# Mutating an antibody Fv against a mycobacterial ricin B lectin domain

The surface covered by this antibody Fv consisted mostly of β-strands and their adjoining loops, with exposed leucines and phenylalanines set among polar and charged side chains. It belonged to a ricin B lectin domain-containing protein from Mycobacteriaceae. All structures and effects on binding described here are a model's predictions, presumably reasonable but not measured.

Target sequence: MSVTVPAGIQEHTRVVRLQGGGLRFLDVVDGRIVTRPFGAVDAQHWRIVDIGGGLCVVEQVSSGRLLDTTGNRAVIRPRRDDDSQRWRLEDLGGGFVTLEQVSSGRFLEAGVDGDFPVVTRPPGDNEQTWRLGDP

Starting design: VH: QVQLKESGPGLVAPSQSLSITCTVSGFSLTSYGINWVRQPPGKGLEWLGMILKGDYTYYNSALKSRLSISKDNSKSQVFLKMNSLHTDDTARYYCARGLSEEESYWGQGTTLTVSS VL: DIQMTQSPASLSASVGETVTITCRASGNILKYLAWYQQKQGKSPQLLVYYANKLADGVPSRFSGSGSGTQYSLKINSLQPEDFGSYYCQHDALTPYTFGGGTKLEIK

Backbone model:
Amino acid sequence: MSVTVPAGIQEHTRVVRLQGGGLRFLDVVDGRIVTRPFGAVDAQHWRIVDIGGGLCVVEQVSSGRLLDTTGNRAVIRPRRDDDSQRWRLEDLGGGFVTLEQVSSGRFLEAGVDGDFPVVTRPPGDNEQTWRLGDP
Amino acid sequence: QVQLKESGPGLVAPSQSLSITCTVSGFSLTSYGINWVRQPPGKGLEWLGMILKGDYTYYNSALKSRLSISKDNSKSQVFLKMNSLHTDDTARYYCARGLSEEESYWGQGTTLTVSS
Amino acid sequence: DIQMTQSPASLSASVGETVTITCRASGNILKYLAWYQQKQGKSPQLLVYYANKLADGVPSRFSGSGSGTQYSLKINSLQPEDFGSYYCQHDALTPYTFGGGTKLEIK
Repeated sequence: MSVTVPAGIQEHTRVVRLQGGGLRFLDVVDGRIVTRPFGAVDAQHWRIVDIGGGLCVVEQVSSGRLLDTTGNRAVIRPRRDDDSQRWRLEDLGGGFVTLEQVSSGRFLEAGVDGDFPVVTRPPGDNEQTWRLGDP
Repeated sequence: QVQLKESGPGLVAPSQSLSITCTVSGFSLTSYGINWVRQPPGKGLEWLGMILKGDYTYYNSALKSRLSISKDNSKSQVFLKMNSLHTDDTARYYCARGLSEEESYWGQGTTLTVSS
Repeated sequence: DIQMTQSPASLSASVGETVTITCRASGNILKYLAWYQQKQGKSPQLLVYYANKLADGVPSRFSGSGSGTQYSLKINSLQPEDFGSYYCQHDALTPYTFGGGTKLEIK
């Protein structure tokens, strides 16, 4: 039995991996967003859902939860109607993007050491560029 | 039609600086990034760096301290600057849009000779 | 940084033969591998991207394959216009690097 998309639902979704520096990919440990080396798992698969106006929500395929923040630290949370879960995706060419959180104006950024935390910070750092890759 | 053309000084003395300009047409630098690649005579290709449409720059690790890439969107120009030139910097210099992408466009290249 | 080791450095073959050129990456590049052809005195031209996708206008006698650290370019039924140099290049992460090249000579 196939599932049919209901009339009126926007079809602008794409499942990707989000590559940060060092061939590390957006992932989750204990509800917190980190980067990890490539894994053949759908925990590193993210659904980019276009919601118009250059904005999107970013859903982890494995959990159905959305990219959000606690303070400056990226986390996943259940969907809620809040600008903290809305992101402006800008295409930089070559498969590279930035993700600006609507609620804070801060950009998603990969940490480069420690437990490789993902945070939000003001724009202008090369660790804020993410490459969209195939799942 | 997409075109890229490199222009530079041709001959430069060691220890001096280089500026090569990539002039583009048929597309906007606000929509596409540009890569720089060089090829010494009779040798292989070497990636130098790139500038993405959002002005993010990336450089060859060995050359990073001597390289700078910038652009002027209104003039449709990308600039490669390199300081402290050596004779080993003698090469043909290329700019390219879409390196390793479905649509890839290269300039003809311009030759730089570094000689005393 | 990822290093690309390309072999052979030179290759001679006759028209109609099938040839294979290989590249090994020093780390997993996840199919972010391209192949270029460069004819004497000309700019490089893209043949293959993402390991196995042909660029527009490239004849189907060219094919790419591989994954992980090991990649190949195959040219079936070699034609006189195929002579020149071939380079692999990864774009998995910066800095990007090219293989050392293969000079293909037609007998």

HC and LC denote the binder's heavy and light chains, each numbered sequentially rather than by an antibody convention. Initially, HC CDR-H2 covered the target's Leu92, Phe96 and the region around Asn126, while the LC faced target Leu23, Phe25, Phe38 and Arg131. Each mutant was made from, and compared with, the best design so far.

## HC Y58S

HC Tyr58, in CDR-H2, lay against target Asn126 and hydrogen-bonded to target Thr129. Replacing it with serine was predicted to be strongly deleterious, and the mutation was dropped. The model could not place the mutant reliably. Serine keeps a hydroxyl but holds it much closer to the backbone, so it probably could neither reach Thr129 nor cover Asn126.

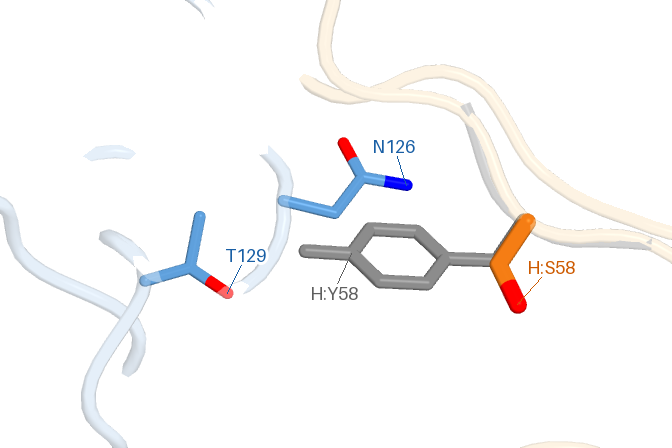
HC Y58S laid onto the earlier design's pose near target Asn126 and Thr129, with the old side chain gray, the new one orange and target residues blue. Throughout, dashed lines are the polar contacts of just the one model drawn; the description keeps to bonds found in a majority of the models.

## HC Y56F + LC Y32F

HC Tyr56, in CDR-H2, nestled among target Leu92, Thr98, Asp125, Asn126 and Thr129, while LC Tyr32, in CDR-L1, rested against target Arg131. Changing both to phenylalanine was predicted to be highly deleterious, and the starting design stayed. No dependable binding pose emerged. Both rings survived, so a hydroxyl may have mattered in these partly polar surroundings, although neither tyrosine had shown a hydrogen bond to the target. The pair did not reveal which mutation was responsible.

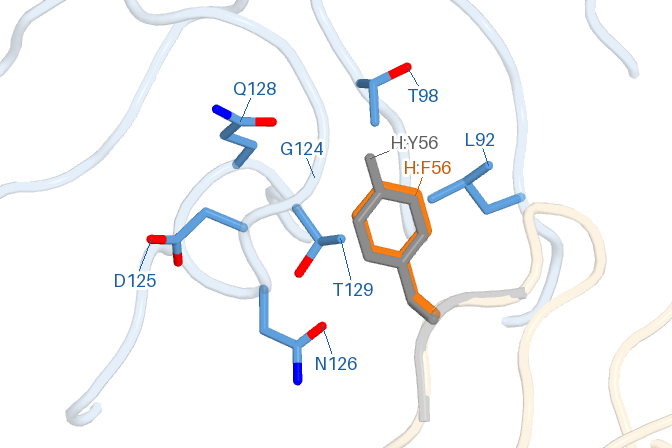
HC Y56F beside target Leu92, Thr98, Asp125, Asn126 and Thr129.

## LC L30Y

LC Leu30, in CDR-L1, sat on the hydrophobic patch formed by target Leu23, Phe25 and Phe38. Tyrosine here was predicted to be severely deleterious and was not kept. The mutant's placement was uncertain. An aromatic ring might seem a natural partner for phenylalanines, but tyrosine is longer, flatter and more polar than leucine, and may not have fitted.

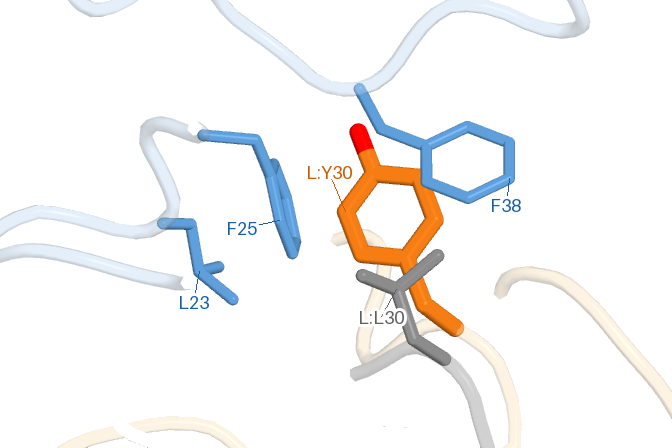
LC L30Y with target Leu23, Phe25 and Phe38.

## LC Y32D + LC A92F

LC Tyr32 leaned on target Arg131, and LC Ala92, in CDR-L3, touched target Leu23 while its backbone hydrogen-bonded to target Gln19. The predicted effect of mutating both was strongly deleterious, so neither change was retained. The model found no convincing arrangement. Aspartate could in principle pair with arginine, but it gives up the ring's broad surface, and phenylalanine may have crowded a spot suited to alanine. Either could explain the result.

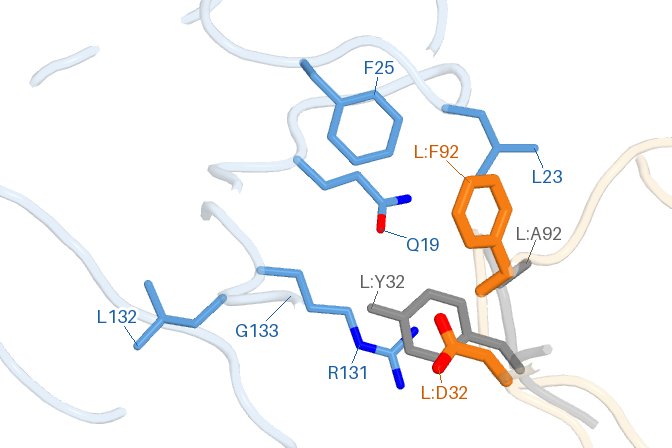
LC Y32D + LC A92F laid onto the earlier design's pose, with target Gln19, Leu23, Phe25 and Arg131.

## HC G54K

HC Gly54, in CDR-H2, only grazed target Leu92. Lysine at this position was predicted to be beneficial, and the mutant became the best design so far. The new side chain lay along target Glu90 and Leu92 and formed a salt bridge with Glu90. Both parts of lysine probably helped: its hydrocarbon stem covered the leucine, and its charged tip reached a previously unpartnered carboxylate.

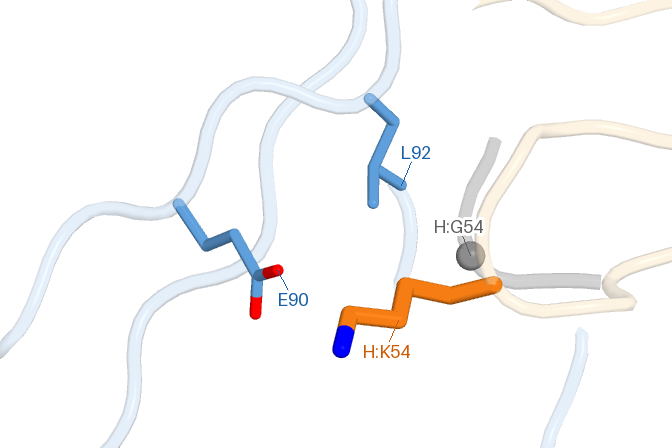
HC G54K with target Glu90 and Leu92.

## LC L30D

In the design carrying HC G54K, LC Leu30 still covered target Leu23, Phe25 and Phe38. Aspartate was predicted to be strongly deleterious, and leucine stayed. No trustworthy pose was obtained. Pressing a carboxylate against nonpolar side chains strips away its water without offering a partner. Taken with L30Y, this suggested that the patch needed both a nonpolar side chain and a suitable shape.

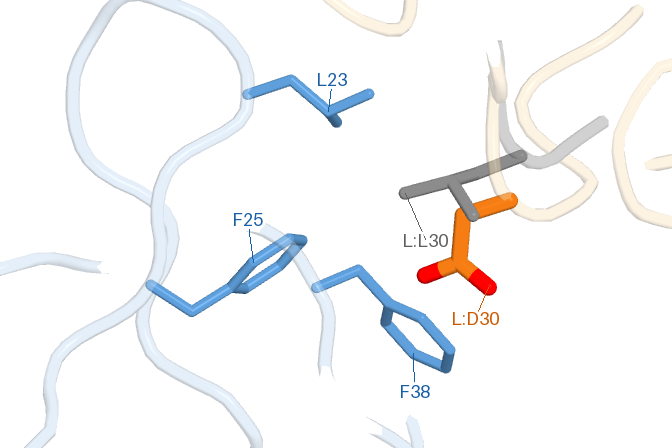
LC L30D with target Leu23, Phe25 and Phe38.

## LC Y96S

LC Tyr96, in CDR-L3, made only glancing contact with target Phe96 and Arg131. Its mutation to serine was predicted to be highly deleterious and was discarded. The model lost confidence in how the proteins met, which such light contacts did not explain. This part of CDR-L3 commonly lies where the HC and LC meet, so the ring may have supported the binding site itself.

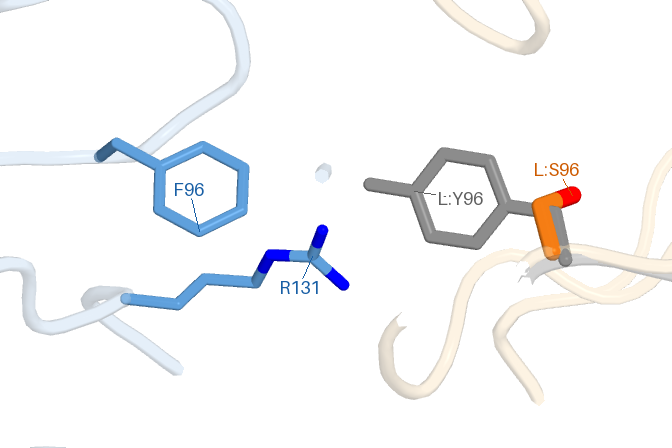
LC Y96S with target Phe96 and Arg131.

## LC Y96E

Glutamate next replaced the same LC Tyr96, at the fringe of target Phe96 and Arg131. The prediction was strongly deleterious, leaving the best design so far unchanged. Without a reliable pose, there was no evidence of a salt bridge to Arg131. A neutral and an acidic replacement had fared alike, pointing to loss of the tyrosine as the likely common cause.

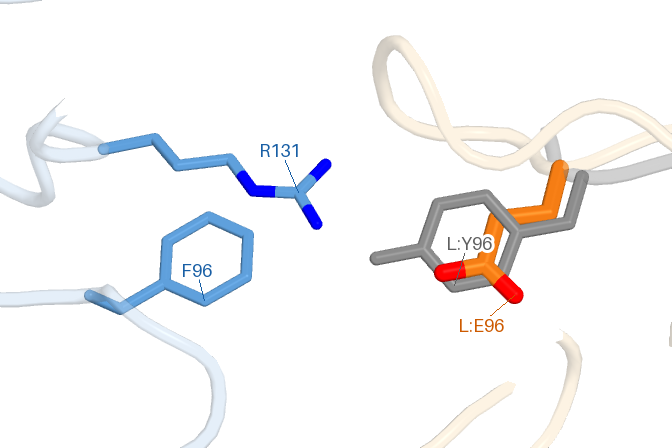
LC Y96E with target Phe96 and Arg131.

## LC Y50F + LC Y96N

LC Tyr50, in CDR-L2, brushed target Asp134, and LC Tyr96 skimmed target Phe96 and Arg131. Together, phenylalanine and asparagine were predicted to be severely deleterious, and both were set aside. The mutant could not be positioned with confidence. Given the earlier mutants, losing LC Tyr96 may have been enough, so little could be concluded about Y50F.

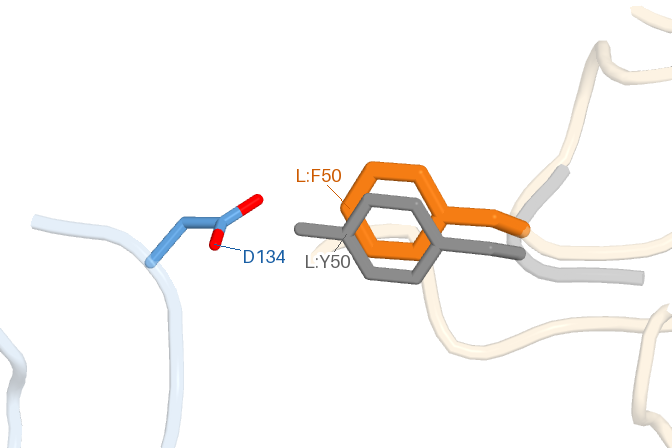
LC Y50F with target Asp134.

## LC L93I

LC Leu93, in CDR-L3, rested on target Gly22 and Leu23. Its isomer isoleucine was predicted to be deleterious and was not adopted. Ile93 touched the same target residues, but LC Leu30 lost its contact with target Leu23. The altered shape may have shifted how the LC sat on the hydrophobic patch, showing why contacts beyond the mutated residue deserve a look.

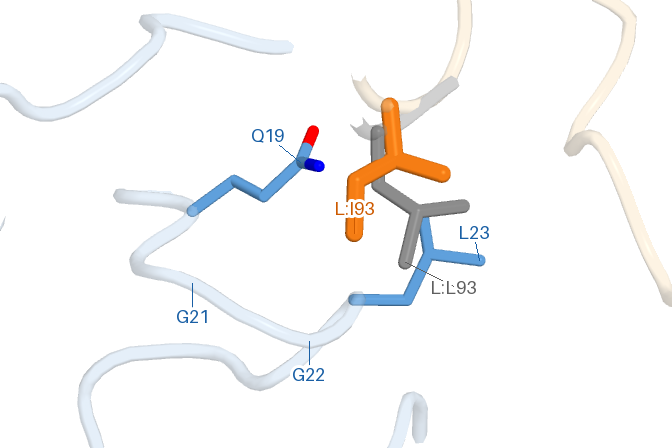
LC L93I with target Gln19, Gly21, Gly22 and Leu23.

## HC K53V

HC Lys53, in CDR-H2, hydrogen-bonded to the backbone of target Asp91 and lay against target Leu92. Valine was predicted to be beneficial, and this mutant, which also carried HC G54K, became the best design so far. The bond to Asp91 disappeared, but Val53 kept the contact with Leu92 and formed a backbone-to-backbone hydrogen bond with it. A compact, less flexible side chain may have let the loop settle closer to the target strand.

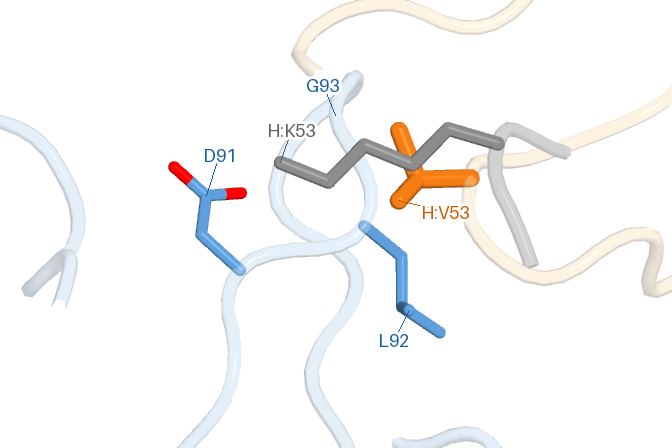
HC K53V with target Asp91, Leu92 and Gly93.

## HC G33L + HC T57K

HC Gly33, in CDR-H1, scarcely reached target Leu92, while HC Thr57, in CDR-H2, hydrogen-bonded through its backbone to target Asn126. The double mutant was predicted to be strongly beneficial and took over as the best design so far. Leu33 lay against target Gly93 and Phe96, and Lys57 preserved the backbone bond. Filling space beside an exposed aromatic ring is a plausible source of the gain, but neither mutation was tested alone, so the credit belongs to the pair.

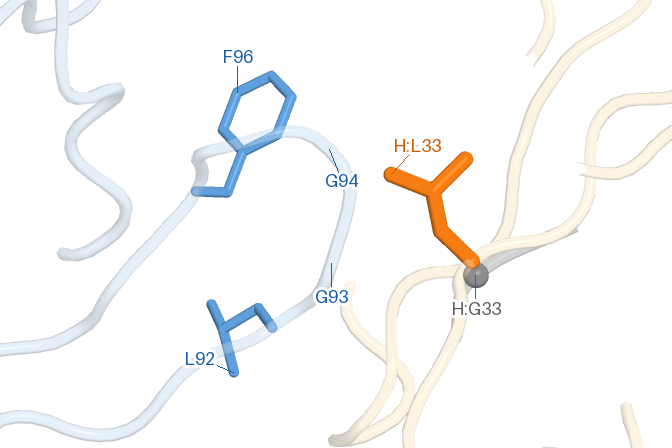
HC G33L with target Leu92, Gly93, Gly94 and Phe96.

## HC S100G

HC Ser100, in CDR-H3, had no persistent contact with the target. Glycine was predicted to be neutral and was not carried forward. It made no lasting contact either, and any added loop flexibility apparently mattered little.

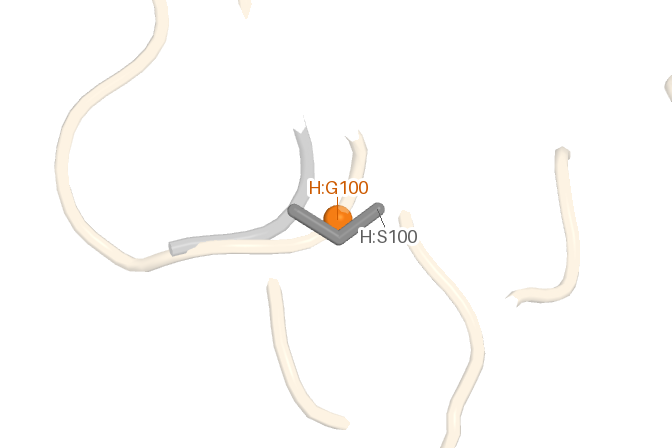
HC S100G, with no target residue close enough to be drawn.

## LC L93T

LC Leu93, still against target Gly22 and Leu23, was changed to threonine. The predicted effect was neutral, so leucine remained. Thr93 touched Leu23 but no longer Gly22. Threonine branches at the β-carbon just as isoleucine does, so branching alone could not explain the L93I result. Perhaps the smaller residue was easier to accommodate.

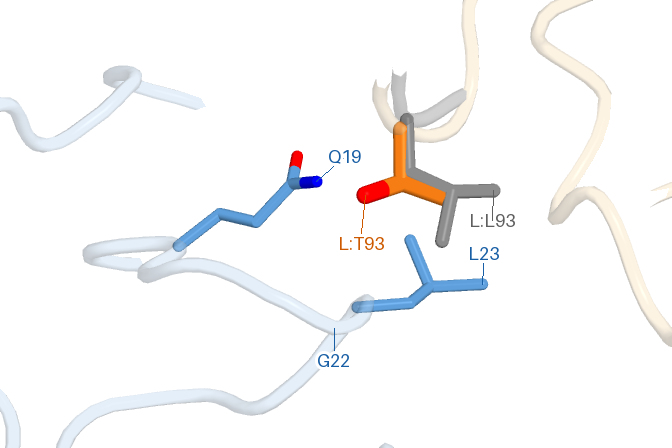
LC L93T with target Gln19, Gly22 and Leu23.

## HC S100G + LC L93T

This mutant replaced both HC Ser100, which lacked stable target contacts, and LC Leu93, which met target Gly22 and Leu23. The combination was predicted to be neutral and was not kept. Gly100 stayed clear of the target, while Thr93 touched Leu23 and hydrogen-bonded to the backbone of Gly22. Elsewhere, HC Tyr56 lost contact with target Asn126. These small changes may have offset one another.

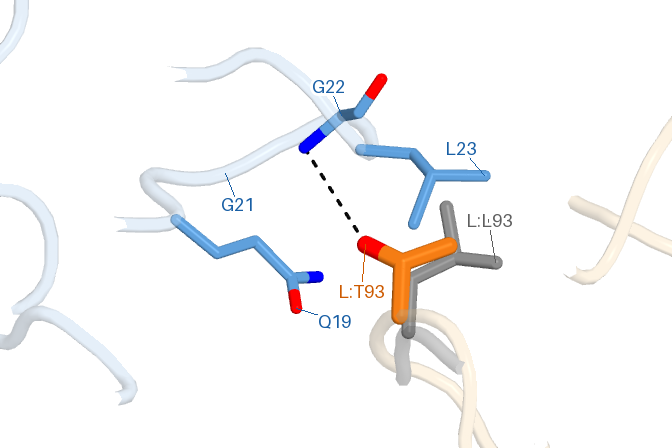
LC L93T in the double mutant, with target Gln19, Gly21, Gly22 and Leu23.

## The final design

The best design overall carried HC G33L + HC K53V + HC G54K + HC T57K, with the LC unchanged. It was predicted to bind far better than the starting design, and its interface was modelled with confidence. The unmutated HC Glu101 also hydrogen-bonded to the backbone of target Gly94.

Final design: VH: QVQLKESGPGLVAPSQSLSITCTVSGFSLTSYLINWVRQPPGKGLEWLGMILVKDYKYYNSALKSRLSISKDNSKSQVFLKMNSLHTDDTARYYCARGLSEEESYWGQGTTLTVSS VL: DIQMTQSPASLSASVGETVTITCRASGNILKYLAWYQQKQGKSPQLLVYYANKLADGVPSRFSGSGSGTQYSLKINSLQPEDFGSYYCQHDALTPYTFGGGTKLEIK

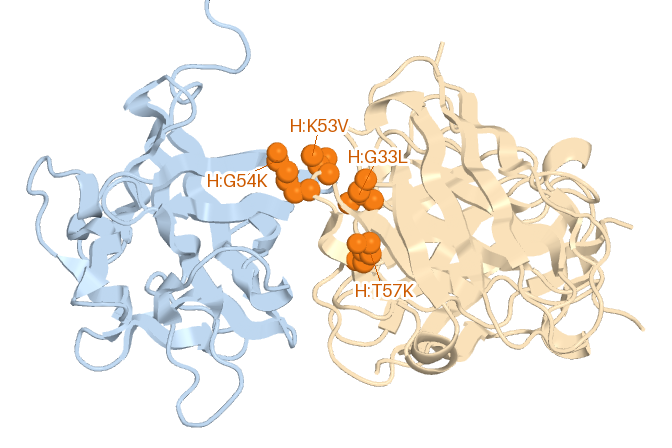
The whole final complex, with the target pale blue, the binder pale orange and side chains that differ from the start as orange spheres.

## What this target wants from a binder

Along the target's Glu90 to Phe96 stretch, the predictions favor nonpolar coverage with a well-placed charge: valine at HC 53 against Leu92, lysine at HC 54 reaching Glu90, and leucine at HC 33 beside Phe96, the last supported only together with HC Lys57. HC Met50 and Leu52 completed that coverage, though neither was varied. Near target Asn126 and Thr129, the predictions favor tyrosine at HC 58 and, less certainly, HC 56.

On the LC side, they favor leucine at 30 over the target's hydrophobic patch and tyrosine at 96, despite its slight contacts. LC Tyr32 and Ala92, changed only in double mutants, seem safest left alone, as does the untested LC Asp91, which formed a salt bridge with target Arg131. LC 93 accepted leucine or threonine, and HC 100 serine or glycine.

The predictions argue against tyrosine or aspartate at LC 30, isoleucine at LC 93, and trading interface tyrosines for smaller polar residues, even when a nearby target charge makes the swap look attractive.